The target was putative U-box domain-containing protein 13 from Cocos nucifera, possibly a single domain of it.

Target sequence: MLGAIPPLVGMLDSPDIDFQISALYALLILGIGNDLNKVAVVKAGAVHKMLSLIELGSSLLVSEAIIVNFLGLTALDSNKPIIGSSGAIPFLVGAFKNPSATARGGGSSQARHDALQALFNLSIAAANTPTSSMPTSSPAS

Starting minibinder sequence: VIDKLFRELKAAVERLKAAAERIRDAKDDEEQRAAVVEFLLAFAEAHRLYRELEELAPHKLSPDEQEELDRAYTDMYNIARDLVKKAR

A model of the two together, with the target as the first chain:
């Protein structure tokens, strides 16, 4: 499974939305319950590539797949400082605050919740690391 | 043609759900790997069908068909999302 991660991360460079989405969900699934895979996904540069897709004006489908990938990757403590310093926080804050960016009904509601949960995960790393603090988002109990 | 695409999409989403349950319930790496492959295959098929219907949506889908398409997307997203939340 680790051997598949670098090629999948490389597929995020594709201009083809179908390849982007397939790669995003493959990376998500490979990371489920597998801390080594979560490390490998970040080490292969997935965070930077996902943020680049957002900068290029990614579709709602791609943006929501990116949000859930950040949720999955931030479940691992060692990834939190890397993701927290990457520029993902402004994106996740924007995703939480701007529901019209995800024009779908139930899906956009879930994506907002997932963005908030990812921000909460990052704030736990800040509590364990002296180097940063989270934006003003409130954790849900 | 549209009805057939929706039936195939629904079937693919059901396979996706079943594969997600197998990932969650896998007891060893071999079983997990097999379930992951099934998940990715079902996801690719569901996503292809979703995209094919989405290209029709602005002009050729009724409001009810558009809502059904949106529900299918929501189901795909939630299936993957629930795996992430439960696997913590």
């Amino acid at each position: 499974m680790l051997g598949a991660i670098p090629p999948l991360v490389g597929m995020l460079d594709s201009p083809d939305i179908d390849f982007q989405i397939s790669a995003l969900y493959a990376l998500l699934i490979l990371g489920i319950g597998n801390d080594l895979n979560k490390v490998a996904v970040v080490k292969a540069g997935a965070v930077h590539k996902m943020l680049s897709l957002i900068e290029l004006g990614s579709s709602l489908l791609v943006s929501e797949a990116i949000i859930v990938n950040f949720l999955g990757l931030t479940a691992l403590d060692s990834n939190k400082p890397i993701i927290g310093s990457s520029g993902a926080i402004p994106f996740l804050v924007g995703a939480f605050k701007n529901p019209s960016a995800t024009a779908r009904g139930g899906g956009s509601s879930q994506a907002r919740h997932d963005a908030l949960q990812a921000l909460f995960n990052l704030s736990i790393a800040a509590a364990n690391t002296p180097t940063s603090s989270m934006p003003t988002s409130s954790p849900a109990s | 043609v549209i009805d057939k695409l929706f039936r195939e999409l629904k079937a693919a989403v059901e396979r996706l759900k079943a594969a997600a349950e197998r990932i969650r319930d896998a007891k060893d790496d071999e079983e997990q790997r097999a379930a992951v492959v099934e998940f990715l295959l079902a996801f690719a098929e569901a996503h292809r069908l979703y995209r094919e219907l989405e290209e029709l949506a602005p002009h050729k889908l009724s409001p009810d068909e558009q809502e059904e398409l949106d529900r299918a997307y929501t189901d795909m997203y939630n299936i993957a999302r629930d795996l992430v939340k439960k696997a913590r």

All structures and binding effects described here were predicted by computation rather than measured.

Step 1 made the binder edits Y77F/A87L, in helix 3 and the terminal loop. The starting design could not be placed reliably on the target, so neither residue had known partners. The variant ranked worse and was dropped. Its placement was also uncertain, leaving no contacts to explain the result.

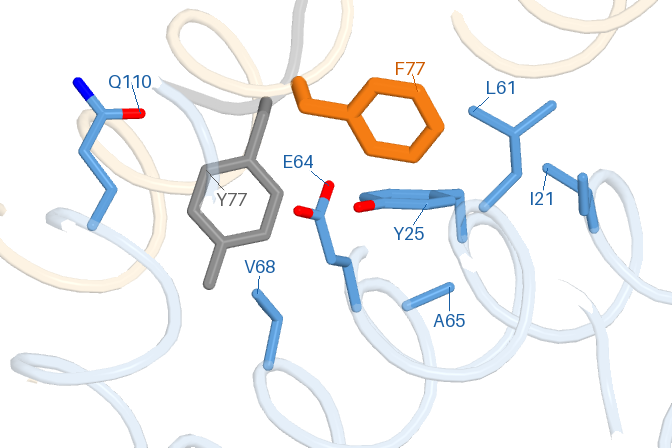
Y77F, with the old side chain in gray, the new one in orange, and target residues including I21, Y25 and L61 in blue. Throughout, dashed lines are the polar contacts of just the one model drawn; the discussion ignores those that don't recur across predictions.

Step 2 tried Y50H in helix 2, where the tyrosine likewise had no assignable contacts. Predicted affinity decreased, and the starting design remained the running best. Again, no dependable binding mode emerged to suggest why.

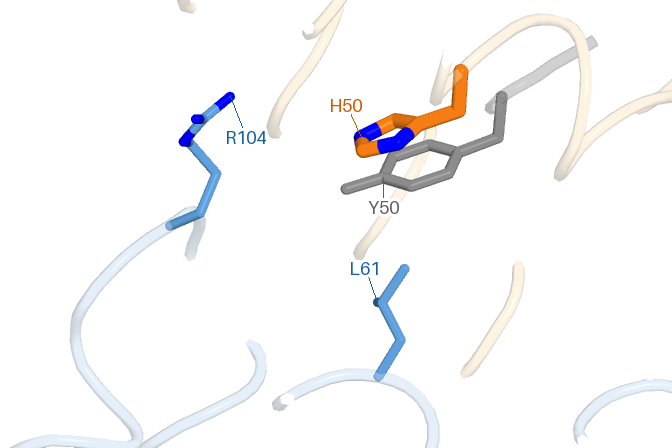
Y50H, shown with target L61 and R104.

Step 3 introduced three arginines, E54R/Y73R/K85R, the first in helix 2 and the others in helix 3, all at positions with undefined contacts. The design was predicted to bind far better and became the running best. It now had a defined position: R54 formed a salt bridge with target D18, R73 rested against target L61, and R85 lay against target Q110 while pairing with target D114. Matching two acidic target residues with positive charges probably helped orient the binder, although no single edit could be credited.

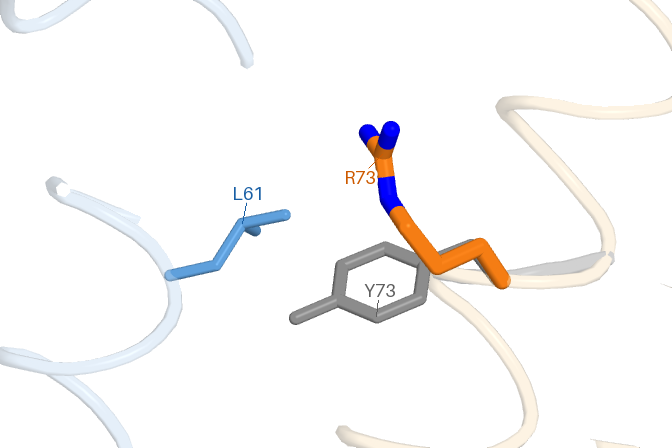
Y73R beside target L61, with the earlier binder superimposed on the variant's pose.

Step 4 tested Q32R/Y77H/A80P. In helix 2, Q32 had grazed target I32 and G33. In helix 3, Y77 had nestled against target I21, Y25 and L61, and A80 against Y25. Predicted affinity was far lower, and the edits were discarded. The binder no longer docked convincingly. Proline was a plausible cause, since it lacks the backbone NH that a helix needs for hydrogen bonding, but the other edits may have contributed.

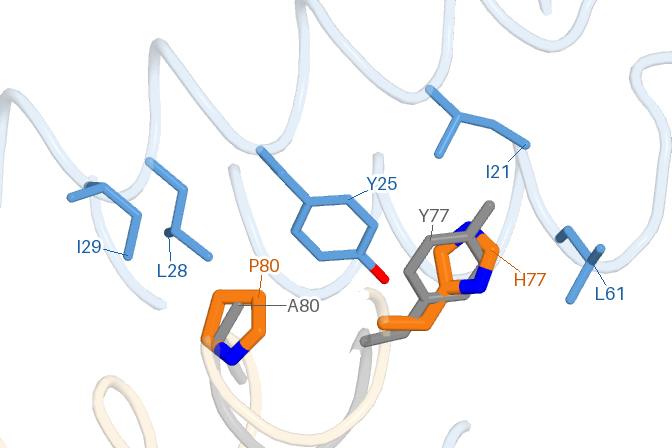
Y77H/A80P, with target I21, Y25, L28, I29 and L61.

Step 5 made the single edit Y77K, replacing the ring that lay against target I21, Y25 and L61. The variant ranked far worse than the running best and could not be positioned with confidence. A flexible, charged lysine was probably a poor substitute for a flat ring on this largely nonpolar patch.

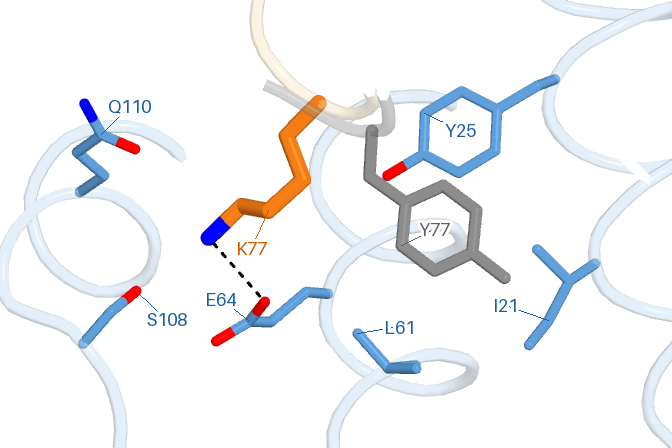
Y77K among target residues including I21, Y25, L61 and E64.

Step 6 applied R54K to the helix 2 arginine that paired with target D18. Predicted affinity increased, and this became the running best. Lysine made the same salt bridge, so either positive side chain could partner the aspartate. The contacts did not explain the preference for lysine.

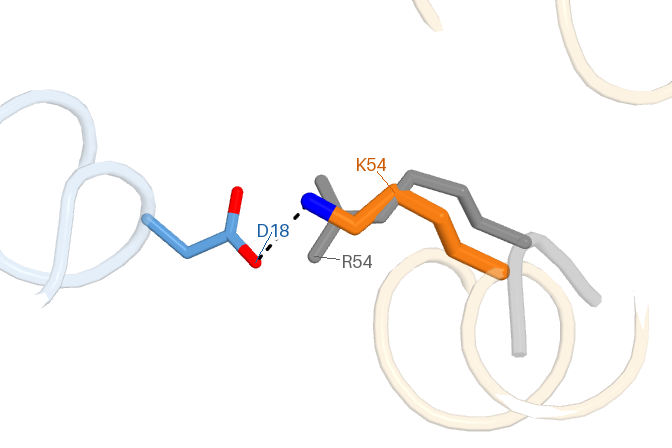
R54K next to target D18.

Step 7 combined Q32R/A80P, changing the glutamine at the edge of target I32 and G33 and the alanine against target Y25. The design was predicted to bind far worse and was set aside. R32 only brushed target I32, G33 and N34, while P80 met target Y25 and I29. Elsewhere, binder L40 lost target I29 and binder R51 lost target F19. Proline may have distorted helix 3 and shifted the whole binder, a reminder to look beyond the edited residue's own contacts.

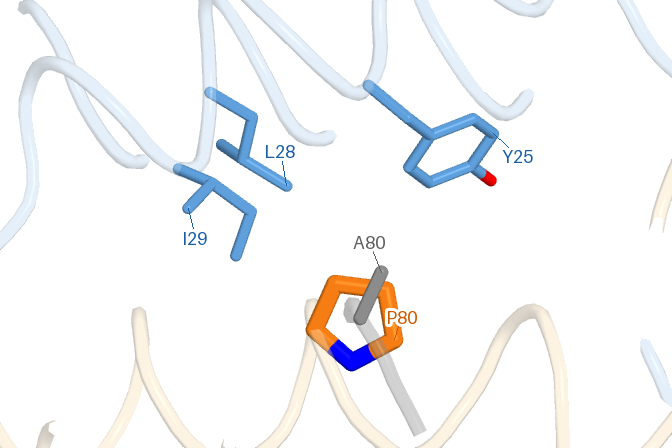
A80P with target Y25, L28 and I29.

Step 8 tried K54Q/R73K. K54 had held the salt bridge to target D18, whereas R73 by now only skimmed target L61. Predicted affinity decreased sharply, leaving the running best unchanged. The variant had no reliable placement. Neutral glutamine cannot form a salt bridge, which offered a likely reason, though the change at position 73 could also have mattered.

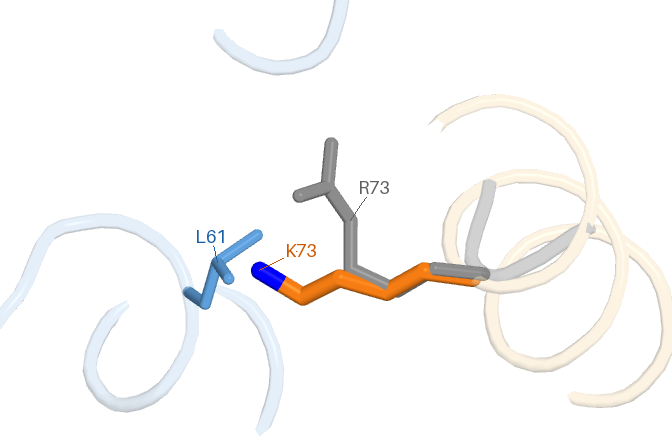
R73K near target L61, with the variant superimposed on the earlier design's pose.

Step 9 made F39W/Y77N. F39, in helix 2, had leaned on target I29, and Y77 had covered target I21, Y25 and L61. The pair ranked far worse and was not kept. With the binding mode now uncertain, the reasons were tentative: tryptophan may have been too bulky, and asparagine too small and polar to replace the ring.

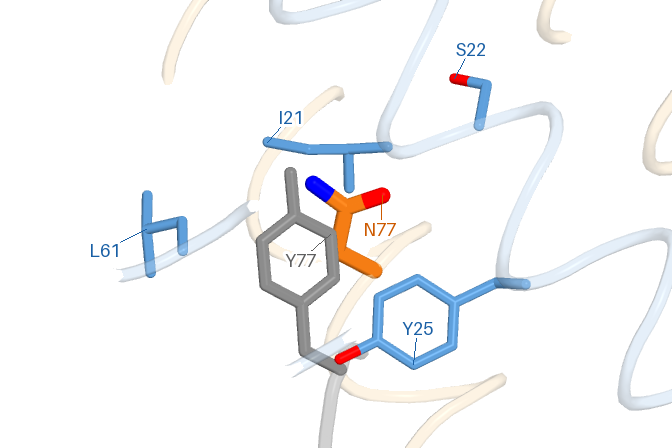
Y77N with target I21, S22, Y25 and L61.

Step 10 shortened three helix 2 side chains through Q32N/V36A/Y50N. V36 had sat against target I29, while Q32 lightly touched target I32 and G33, and Y50 just reached target D18. Predicted affinity was lower, so the running best stood. N32 gained a hydrogen bond to the backbone of target I32, but A36 hardly reached I29 and N50 had no lasting partner. Binder R51, K54 and R81 also lost their respective interactions with target F19, D18 and Y25. These scattered losses apparently outweighed one new bond.

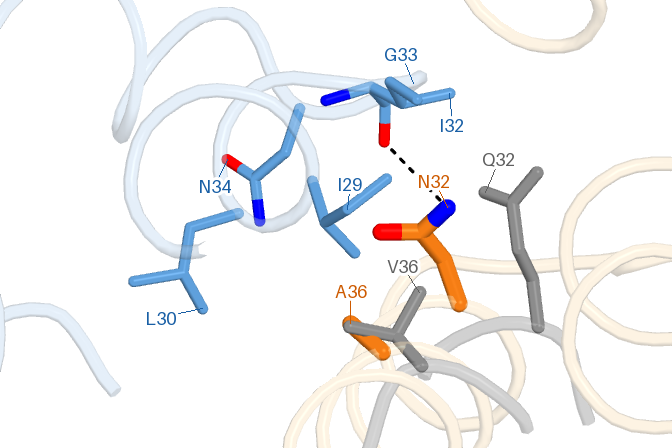
Q32N/V36A beside target I29, L30, I32, G33 and N34.

Step 11 tested Q32I/F39Y/Y77W. Q32 had bordered the target loop at I32 and G33, F39 had contacted target I29, and Y77 had occupied the patch around target Y25. The variant was predicted to bind far worse and was rejected. No trustworthy pose remained. The enlarged rings may have crowded the interface, but their effects could not be separated from that of Q32I.

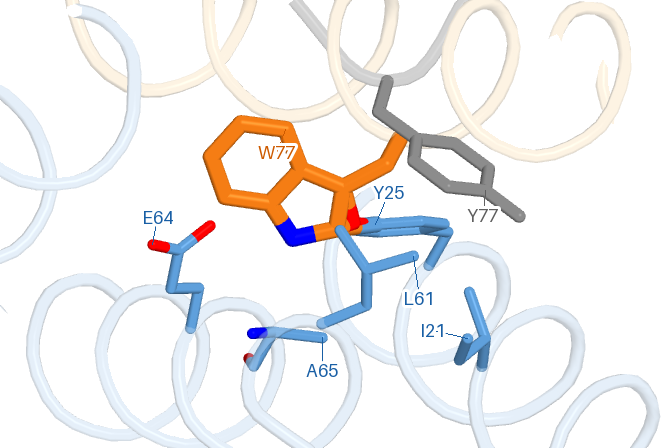
Y77W with target I21, Y25, L61, E64 and A65.

Step 12 introduced K54R/Y77H/A80P, altering the partner of target D18 and two residues lying against target Y25. Predicted affinity was far lower, and none of the edits was retained. The binder again lacked a clear placement. Arginine at position 54 had supported a defined complex earlier, so suspicion fell mainly on the helix 3 edits, especially the proline.

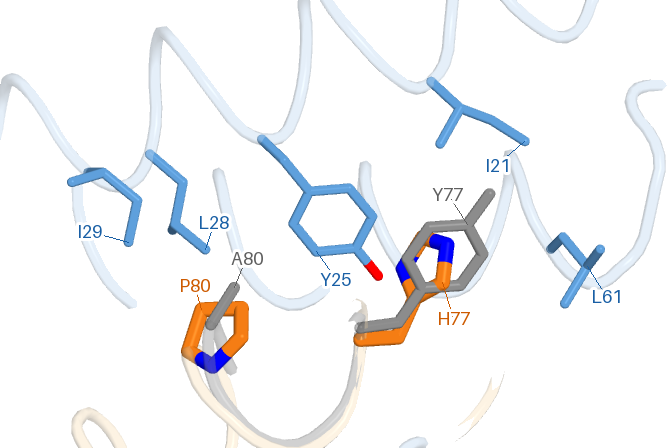
Y77H/A80P near target I21, Y25, I29 and L61, with the variant overlaid on the earlier design's pose.

Step 13 paired V36K/K54R in helix 2, where V36 had touched target I29 and K54 had bridged to target D18. The design ranked better and became the running best. K36 lay along target I29 and I32 and hydrogen-bonded to the backbone of I29, L30 and I32. R54 kept the salt bridge, although binder L40 lost target L30 and binder R51 lost target D16 and F19. This design differed from the lower-ranked step 3 design only by V36K, which tied the gain to that edit. Lysine probably suited the end of this target helix, where exposed carbonyl oxygens could accept bonds from its amino group while its carbon chain covered the isoleucines.

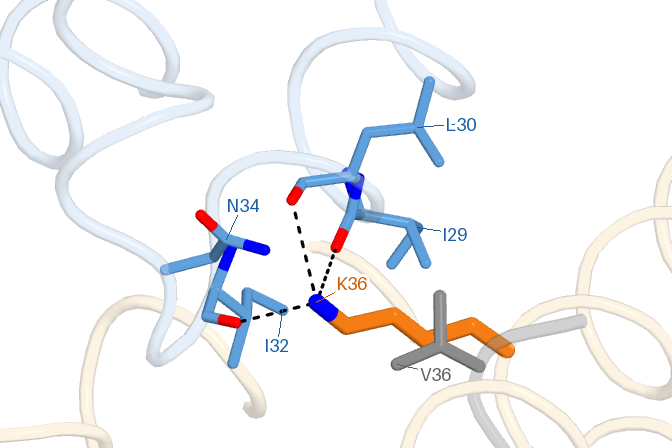
V36K with target I29, L30, I32 and N34.

Step 14 placed E67R/A80P/R81P in helix 3. E67 had made no persistent contact, A80 had adjoined target Y25, and R81 had lain against target Y25 and V68 while forming a salt bridge with E64. Predicted affinity decreased greatly, and the variant was dropped. R67 found no steady partner, P80 still touched Y25, and P81 retained only V68. The backbone of binder Y77 gained a hydrogen bond to target Y25, but binder H47 lost target I21. Consecutive prolines likely disrupted the helix, compounding the loss of the salt bridge.

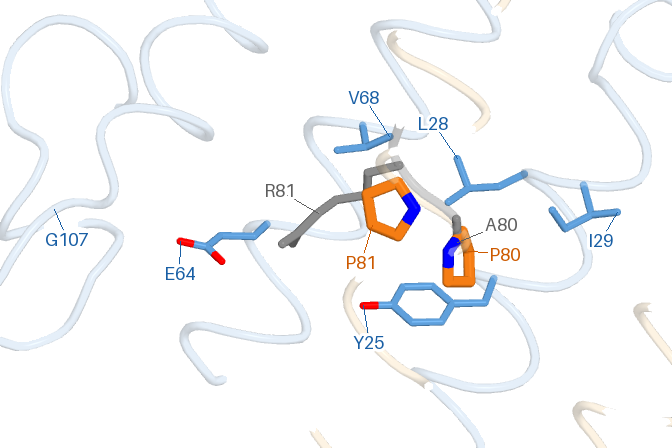
A80P/R81P with target residues including Y25, I29, E64 and V68.

Step 15 made F39L/Y77H/R88P. F39 had rested on target I29 and Y77 on target I21, Y25 and L61, while R88, in the terminal loop, scarcely reached target A75. The design was predicted to bind better, and all three edits entered the running best. L39 kept the I29 contact, and H77 hydrogen-bonded to Y25 and lay against target E64. P88 settled onto A75, its backbone bonding to target K38 and the backbone of G33.

Elsewhere, binder L40 regained target L30, and binder H47 and R73 gained hydrogen bonds to target D18 and Y25, respectively. Binder K36 lost its hold on target I29, and R81 its salt bridge to target E64. Histidine may have offered a compact ring with useful polarity, and proline may have steadied the tail without interrupting a helix, but the gain belonged to the edits as a set.

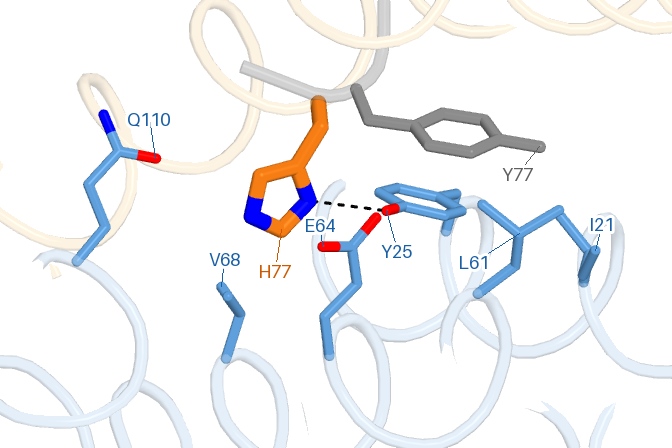
Y77H among target residues including I21, Y25, L61 and E64.

Step 16 tried R54K/N78E/A80P. R54 had paired with target D18, while in helix 3 N78 had hydrogen-bonded to target Q110 and A80 had touched target Y25. The variant ranked far worse and was discarded. K54 preserved the salt bridge and P80 contacted target Y25 and I29, but E78 had no stable partner. Contacts along helix 2 rearranged, and binder R73 lost its hydrogen bond to Y25. Since R54K alone had helped earlier, the proline and the missing Q110 bond were the likelier causes.

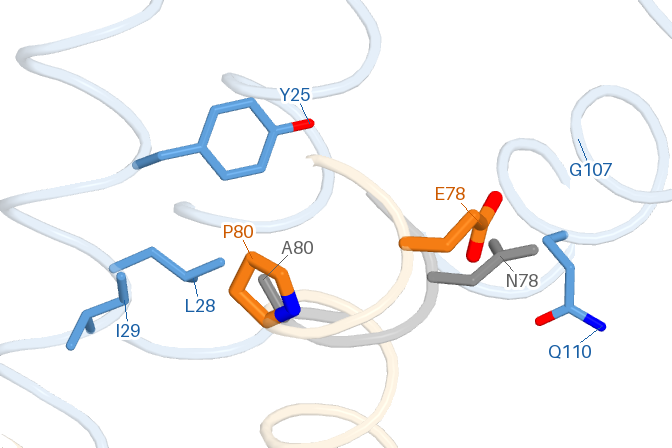
N78E/A80P with target Y25, L28, I29, G107 and Q110.

Step 17 reversed one helix 3 charge with R81E. The arginine had stretched across target V68, Q110 and D114, forming a salt bridge with the aspartate. Predicted affinity was far lower, and the edit was not kept. E81 hydrogen-bonded to Q110 but placed its negative charge close to D114. Binder K36 and L40 also lost interactions with target L30, and binder H47 traded its hydrogen bond to target D18 for contacts with Y25 and L61. Turning attraction into repulsion most likely drove the decline.

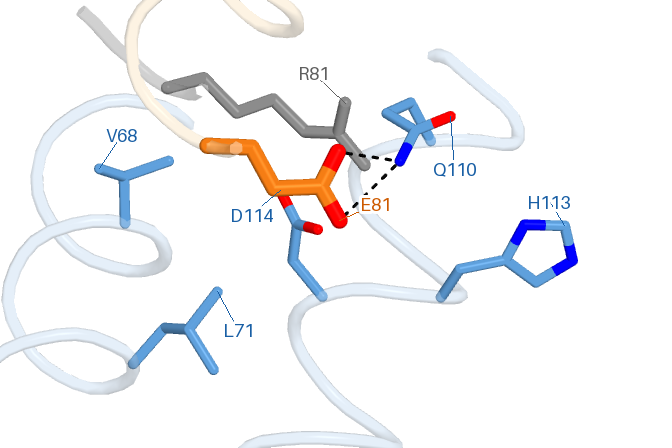
R81E with target V68, L71, Q110, H113 and D114.

The best design overall came from step 15. It carried V36K/F39L/E54R/Y73R/Y77H/K85R/R88P, had a confidently modelled interface, and was predicted to bind far better than the start.

Final sequence: VIDKLFRELKAAVERLKAAAERIRDAKDDEEQRAAKVELLLAFAEAHRLYRELRELAPHKLSPDEQEELDRARTDMHNIARDLVRKAP

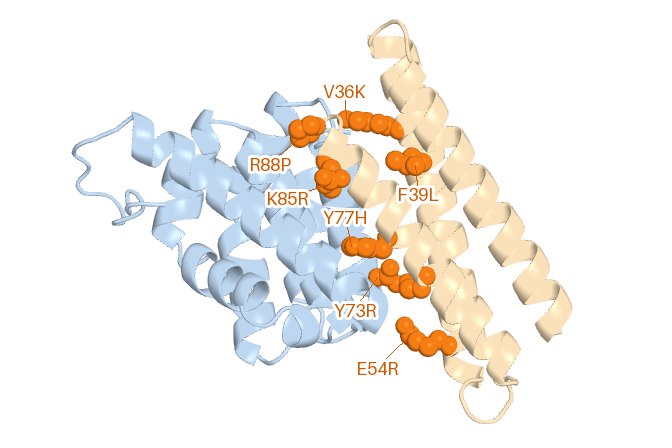
The final complex, with the target in pale blue, the binder in pale orange, and side chains that differ from the start as orange spheres.

Taken together, the predictions favored two intact binder helices covering the target's nonpolar surface, with positive side chains facing its acidic residues. On helix 2, L39, L40 and F43 supplied hydrophobic contacts to the target stretch from Y25 to L30. On helix 3, a small A80 fitted against target Y25, L83 met target I32, and V84 reached target L28, I32, V68 and L71. Around this core, the favored pairings were lysine or arginine at position 54 for target D18, arginine at 73 for target E64, and arginine at 81 for target D114. Binder R85 had paired with D114 earlier but was not among the final contacts.

The predictions also favored lysine at position 36 to bond with the target backbone, and tyrosine or histidine at 77 beside target Y25. Binder H47 and N78 added hydrogen bonds to target D18 and Q110, and the tail ending in P88 engaged target G33, K38 and A75. The clearest things to avoid were a negative charge at 81 and lysine at 77, each tested alone. Combined edits also argued against a neutral residue at 54, larger rings at 39 or 77, and proline within helix 3, which accompanied a large predicted loss every time it appeared.